Shaping an antibody against a Cupriavidus monooxygenase

The target is a putative quinol monooxygenase from Cupriavidus, possibly one domain of the full protein. The site is a mostly helical surface that mixes charged and hydrophobic side chains, and the binder is an antibody Fv.

Target sequence: MHAVVVTIEVLPEKRNAFRDAILTNAAQSLAIEPGCFTFDVLESPTEPAFLLYEIYRDAAAFKDHLAMRHFHDFDRATSAWLVSKKVAEYGRLESERLESKP

Starting heavy (VH) and light (VL) chains: VH: QVQLQQPGAELVKPGASVKLSCKASGYTFDDDFIHWVKQRPGHGLEWIGEIAPQADYTNYNEKIQKKATLTADKSSSTAFMQLSSLTSEDSAVYYCARQNIIALMFVWGAGTTVTVSS VL: DILLTQSPAILSVSPGERVSFSCRASQSIRKALHWYQQRTNGSPRLLIKYANQPASGIPSRFSGSGSGTDFTLSINSVESEDIANYYCQQSYKLLITFGSGTKLEIK

The predicted pose of the binder on its target:
Amino acid sequence: MHAVVVTIEVLPEKRNAFRDAILTNAAQSLAIEPGCFTFDVLESPTEPAFLLYEIYRDAAAFKDHLAMRHFHDFDRATSAWLVSKKVAEYGRLESERLESKP
Amino acid sequence: QVQLQQPGAELVKPGASVKLSCKASGYTFDDDFIHWVKQRPGHGLEWIGEIAPQADYTNYNEKIQKKATLTADKSSSTAFMQLSSLTSEDSAVYYCARQNIIALMFVWGAGTTVTVSS
Amino acid sequence: DILLTQSPAILSVSPGERVSFSCRASQSIRKALHWYQQRTNGSPRLLIKYANQPASGIPSRFSGSGSGTDFTLSINSVESEDIANYYCQQSYKLLITFGSGTKLEIK
């Protein structure tokens, strides 16, 4: 499986709006994309910062995600709110899991 | 409450240009997308393009002849569409519509009727 | 280019009847399909988003279903205020397209 880790810092005054926008985009990714298996949104307790943990079937499924209009809309609407954004891609190694997506 | 105000009608000569306005109220103008849609009499809806004012972003329908230029003025909360080189086929109702990506809502203006006649 | 085909062009039903509107996409658009109502001399009004999610304030008699290429809008019990044109619209790709519409008439 293909893992994507995104770390984002936003303008402090946009923290709540970004939280709502990214949760909407996460829900749409899981609902619309058969190749999106996980889209976890983590929020820092102290900074206006977020970590996204995304699992896709393969790198092609992640390319499909980037081509979707719901991602484009999210990306364009929030681009002026970003202080920083880093995207890292990984191959997920198989390990024992205690929890699975329903 | 969210509202988009458009002038009711515009009468123009063939070959001229017209600038249509869409004034937003009831929300922060620069947080969303404004779409423009054409409807000729007796026809369906045709997407012209979109503008996201805060991102300085425009996107146009590549499958139709480009006649539109989209702009916005954040200080007046107004989006604009300029139509150029008008012909009788440009006679239509032109709608603006607001897309809110957080609430997943669309709100439409009442439309401006453009009539191109000699 | 994603084409949306709506059929039939006109539906005529009696008040209280169930009616269904069809929209077919030329390729899979998953659930990225939306339904609009446009009454005579009115602007479009969003009814259903993402195939099956009612928009805010939409009467419960409206529902949507489908995924992939075949989509249906249903009115469980048609009322006289439902006389309108109904359009499907896709937002799968950046280029937004609309179907040609189906006119609902009440006998």

All structures and effects on binding here come from computed assessments of the interface, not from measurement. Numbering runs sequentially along each chain. Each variant is compared with the parent sequence, the best design up to that point.

What does light K93D do? The lysine, in CDR-L3, only grazes target R69.

Prediction: The variant ranks level with the parent sequence and is not kept. Aspartate also just brushes R69, probably too loosely for the reversed charge to matter.

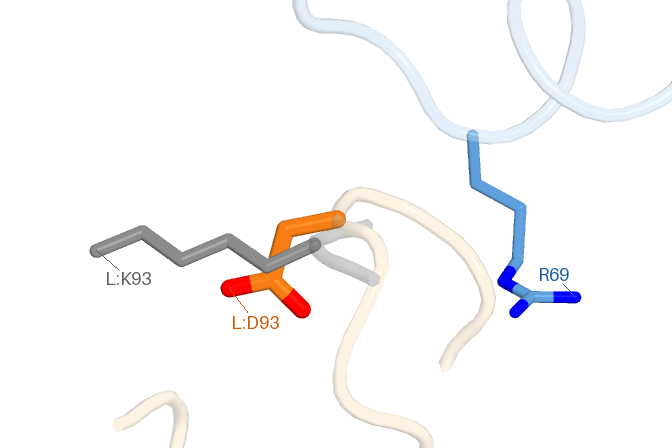
Light K93D beside target R69, with the old side chain gray, the new one orange and the target blue. The close-ups each come from a single predicted structure, whose polar contacts are dashed; the text goes by what most predictions agree on, which may be fewer bonds.

What about light S91A, in the same loop? This serine also makes only glancing contact with target R69.

Prediction: Binding is predicted to be stronger, and this becomes the parent sequence. Alanine lightly touches target R69 and H70. Heavy L104 gains packing on target Q28, while heavy F33 loses target A77. Removing the hydroxyl may let the loops settle differently.

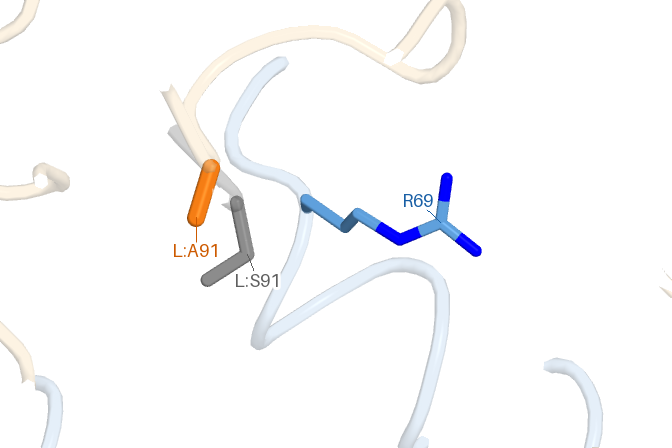
Light S91A with target R69.

How does light Y92L fare? The tyrosine hydrogen-bonds to target D64, packs on M68 and shares a backbone hydrogen bond with R69.

Prediction: It ranks lower and is dropped. Leucine keeps the M68 and R69 contacts but has no hydroxyl for D64. That loss, or the missing ring, seems to outweigh new contacts elsewhere with target I32 and A77.

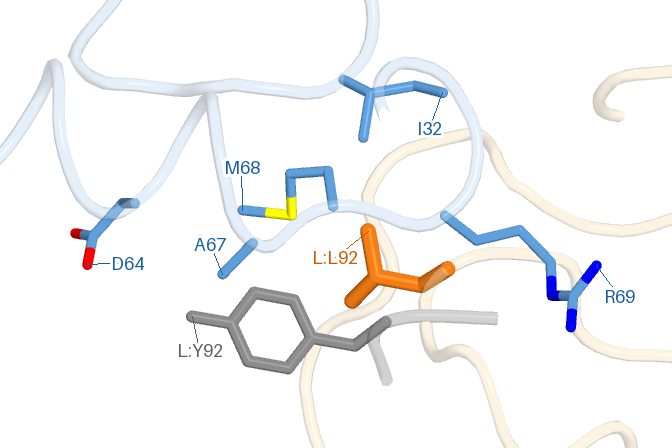
Light Y92L among target I32, D64, A67, M68 and R69.

What happens with heavy A52I? This CDR-H2 alanine has no consistent contact with the target.

Prediction: Predicted binding is essentially unchanged, so the parent sequence stays. Isoleucine reaches far enough to pack on target R76, but that contact alone appears to add little.

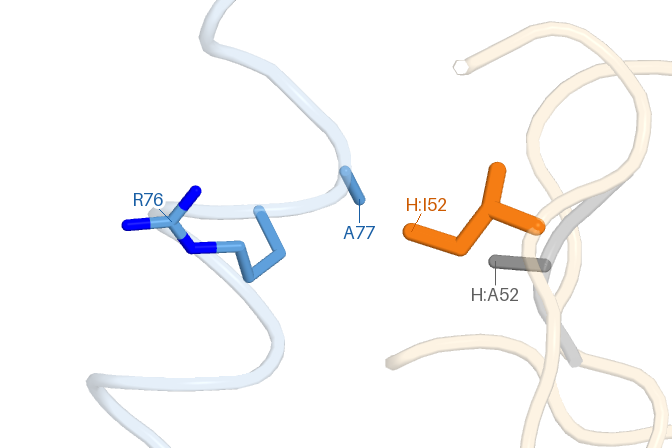
Heavy A52I with target R76 and A77.

What if heavy L104I is paired with light L94F? Heavy L104, in CDR-H3, packs on target T24 and Q28. Light L94 lies against target H72 and hydrogen-bonds to R69 through its backbone.

Prediction: The pair is far inferior by the score and is discarded. Isoleucine scarcely reaches T24 and Q28, while phenylalanine keeps both of leucine's contacts. Either substitution could be responsible.

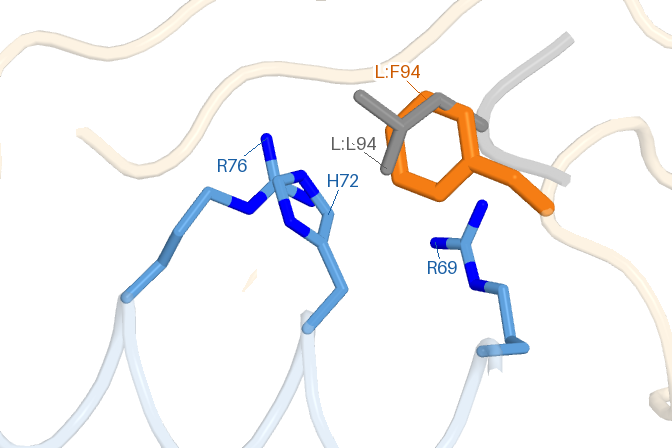
Light L94F with target R69, H72 and R76.

And light L94F alone, replacing that same leucine beside target R69 and H72?

Prediction: Again the variant ranks much lower and is set aside, this time with no reliable binding pose. The phenylalanine is enough to cause a large drop, perhaps because its rigid ring fits poorly where leucine sits.

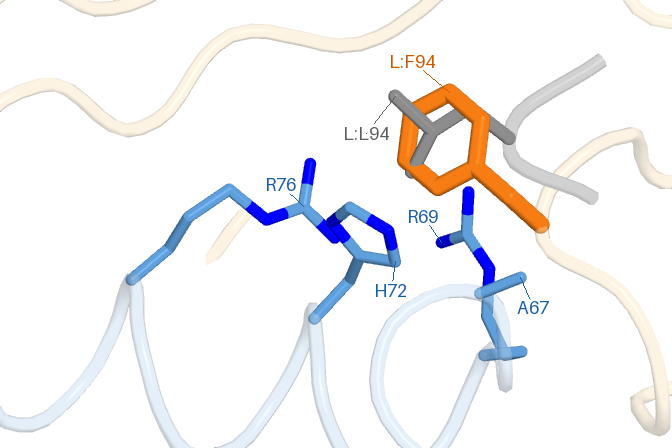
Light L94F with target A67, R69, H72 and R76.

What follows from heavy I102L? This CDR-H3 isoleucine packs on target D20 and A21 and makes a backbone hydrogen bond to T24.

Prediction: Predicted binding is weaker, and isoleucine stays. Leucine packs only on T24, and heavy L104 loses target T24 and Q28. Light Y50 trades packing on Q28 for a hydrogen bond. Moving the side chain's branch point seems to unseat the loop.

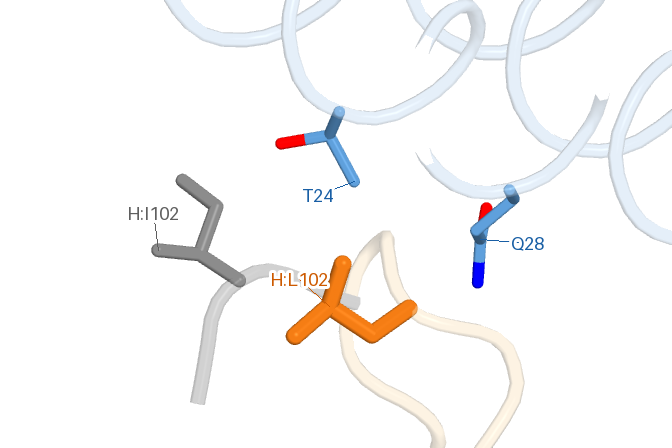
Heavy I102L with target T24 and Q28, the parent overlaid on the variant's pose.

How do heavy L104A and light I96R work together? The leucine rests on target T24 and Q28, and the CDR-L3 isoleucine on target R69.

Prediction: This variant ranks far below the parent sequence and is not kept. No dependable pose emerges. An arginine beside R69 could repel it, and alanine offers less packing, but the effects cannot be separated.

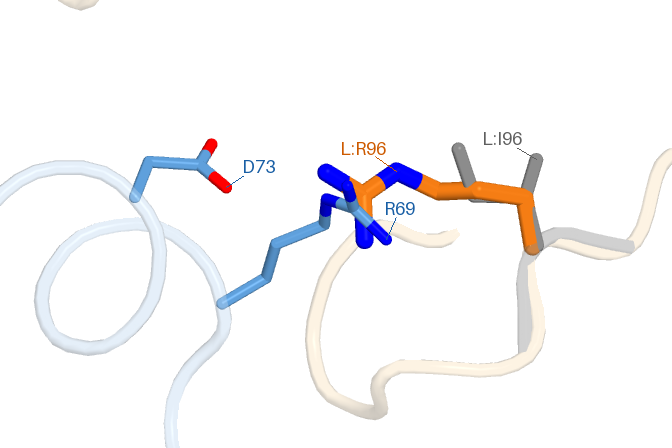
Light I96R with target R69 and D73, the variant overlaid on the parent's pose.

What about light I29V with light Y50F? I29 makes no steady target contact, while Y50, in CDR-L2, packs on target Q28, I32 and H70.

Prediction: Much weaker binding is predicted, so neither is retained. Phenylalanine keeps only Q28, and heavy I101 and I102 lose contacts with target D73, D20 and T24. The hydroxyl may help position the ring, though valine, still away from the target, could alter CDR-L1.

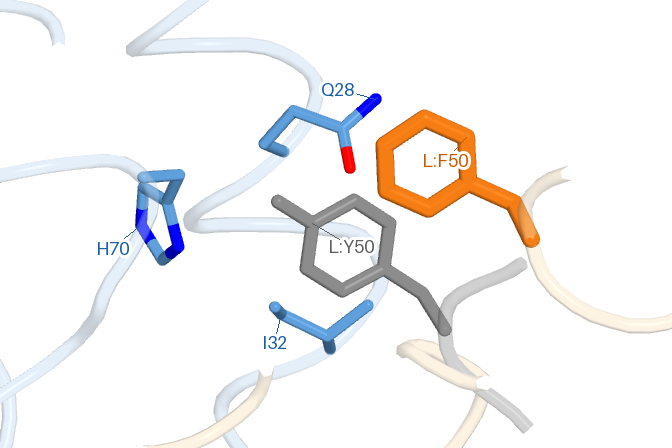
Light Y50F with target Q28, I32 and H70.

What comes of heavy Y57I, light Y50H and light Y92H together? Heavy Y57 hydrogen-bonds to target H72 and packs on H72 and R76. Light Y50 covers target Q28, I32 and H70, and light Y92 meets target D64, M68 and R69.

Prediction: By the score the variant is greatly inferior, and it is dropped. It has no trustworthy pose. Replacing three tyrosines probably removes too much contact surface, though their individual shares are unknown.

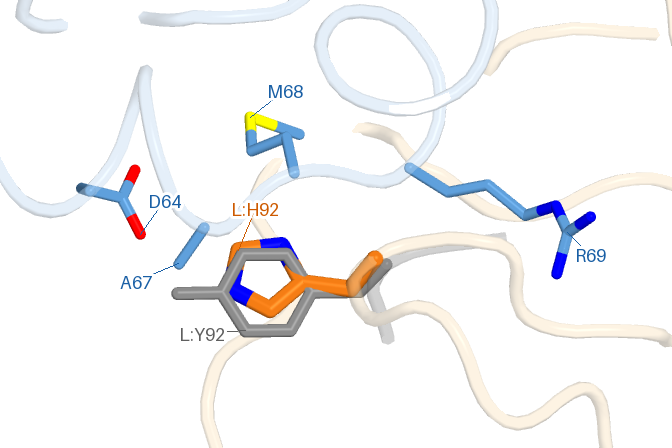
Light Y92H with target D64, A67, M68 and R69, the variant overlaid on the parent's pose.

How does heavy I102W compare? The isoleucine again starts on target D20 and A21, with its backbone bonded to T24.

Prediction: It ranks far lower, leaving the parent sequence in place. Like leucine, tryptophan packs only on T24, and heavy L104 loses its contacts. Since both replacements do this, isoleucine's shape probably matters more than hydrophobic bulk.

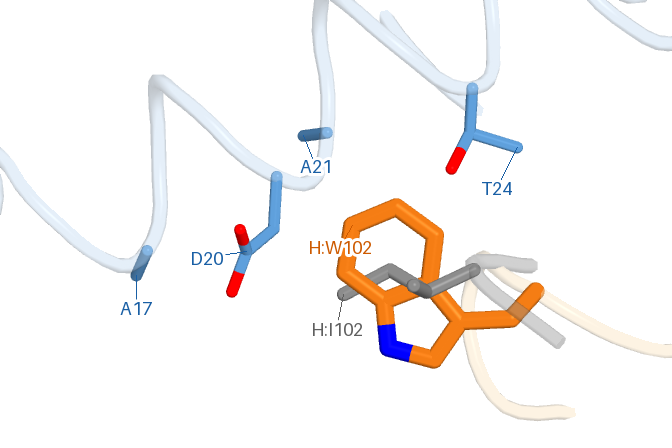
Heavy I102W with target A17, D20, A21 and T24.

What do heavy D31E, heavy A52I and light R30S do in combination? Neither heavy residue has a steady target contact. Light R30, in CDR-L1, packs on target P34 and M68 and forms a salt bridge with D64.

Prediction: The variant is superior by the score, and all three substitutions carry forward. Serine packs on target I32 and hydrogen-bonds to its backbone, isoleucine rests on target R76, and glutamate grazes target A77 and W81. Light L94 gains packing on target R69, while heavy I102 loses its hydrogen bond to target T24. A52I alone changes little, so the gain probably involves at least one of the others.

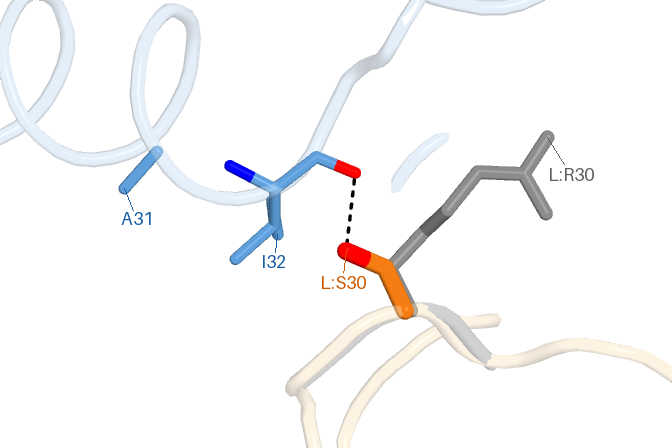
Light R30S with target A31 and I32, the parent overlaid on the variant's pose.

What about light S30T, K31S and K93S? S30 packs on and hydrogen-bonds to target I32, K31 has no regular contact, and K93 skims target A67 and R69.

Prediction: The ranking barely moves, and the parent sequence stands. Threonine keeps the hydrogen bond but not the packing, and the new serines only brush the target. Either small hydroxyl side chain seems workable at light 30.

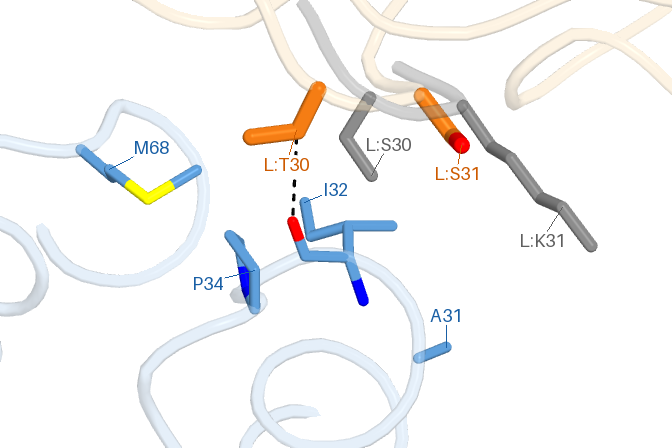
Light S30T and K31S with target A31, I32, P34 and M68.

What happens with heavy L104G and light S30K? In this parent sequence the leucine has no steady target contact, while the serine sits on target I32.

Prediction: Predicted binding weakens, and the pair is rejected. Lysine packs on target P34 and gives up both I32 contacts. That may explain the drop, though glycine, which makes no steady contact either, could also loosen CDR-H3.

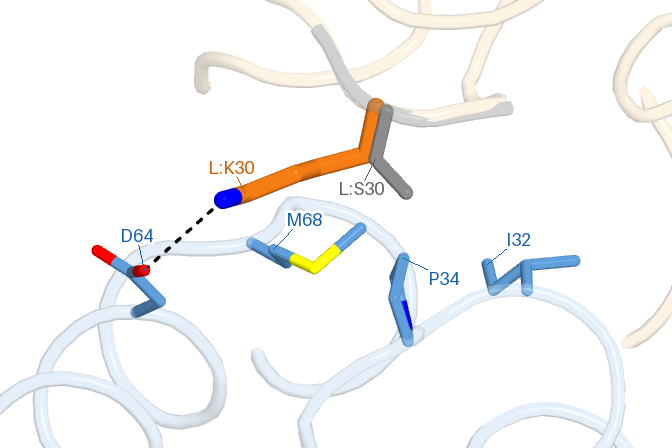
Light S30K with target I32, P34, D64 and M68, the parent overlaid on the variant's pose.

How do heavy I34M and heavy Q99F fare? I34, in CDR-H1, does not steadily touch the target, and Q99, in CDR-H3, hydrogen-bonds to target D73.

Prediction: Predicted binding is much stronger, and both are kept. Phenylalanine packs on D73, while methionine stays off the target. Heavy I52 gains packing on target A77, and heavy Q54 a hydrogen bond to target W81. The ring may fill the interface better, or methionine may adjust the loops from beneath; neither is tested alone.

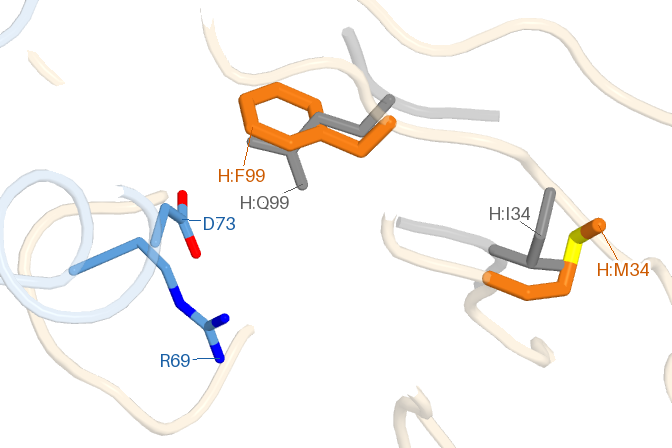
Heavy Q99F and I34M with target R69 and D73.

This last variant is the best overall, ranking far above the start with a confidently predicted interface. It carries heavy D31E, I34M, A52I and Q99F, plus light R30S and S91A.

Final sequence: VH: QVQLQQPGAELVKPGASVKLSCKASGYTFDEDFMHWVKQRPGHGLEWIGEIIPQADYTNYNEKIQKKATLTADKSSSTAFMQLSSLTSEDSAVYYCARFNIIALMFVWGAGTTVTVSS VL: DILLTQSPAILSVSPGERVSFSCRASQSISKALHWYQQRTNGSPRLLIKYANQPASGIPSRFSGSGSGTDFTLSINSVESEDIANYYCQQAYKLLITFGSGTKLEIK

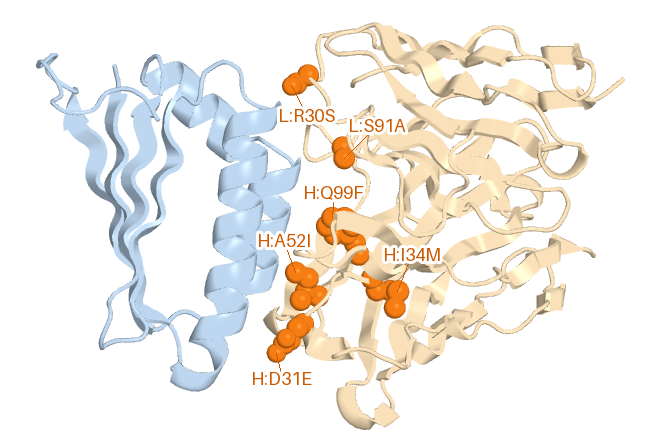
The final complex, with the target pale blue, the binder pale orange and side chains that differ from the start as orange spheres.

The predictions favor a binder that surrounds target R69, H72, D73 and R76 with aromatic and aliphatic side chains: heavy F33, I52, Y57 and F99, and light L94 and I96. Heavy E50 supplies a salt bridge to R69, while heavy E31 pairs with target K14 and packs on W81, though neither role is tested in isolation. Along target D20 to I32, they favor isoleucine at heavy 102, tyrosine at light 50 and serine or threonine at light 30. Light 91 does better as alanine than serine, light 92 better as tyrosine than leucine, and light 93 tolerates changes of charge.

The clearest things to avoid are phenylalanine at light 94 and leucine or tryptophan at heavy 102. Arginine at light 96, lysine at light 30, and replacements of heavy Y57, heavy L104 or light Y50 are also suspect, but appear only in combinations.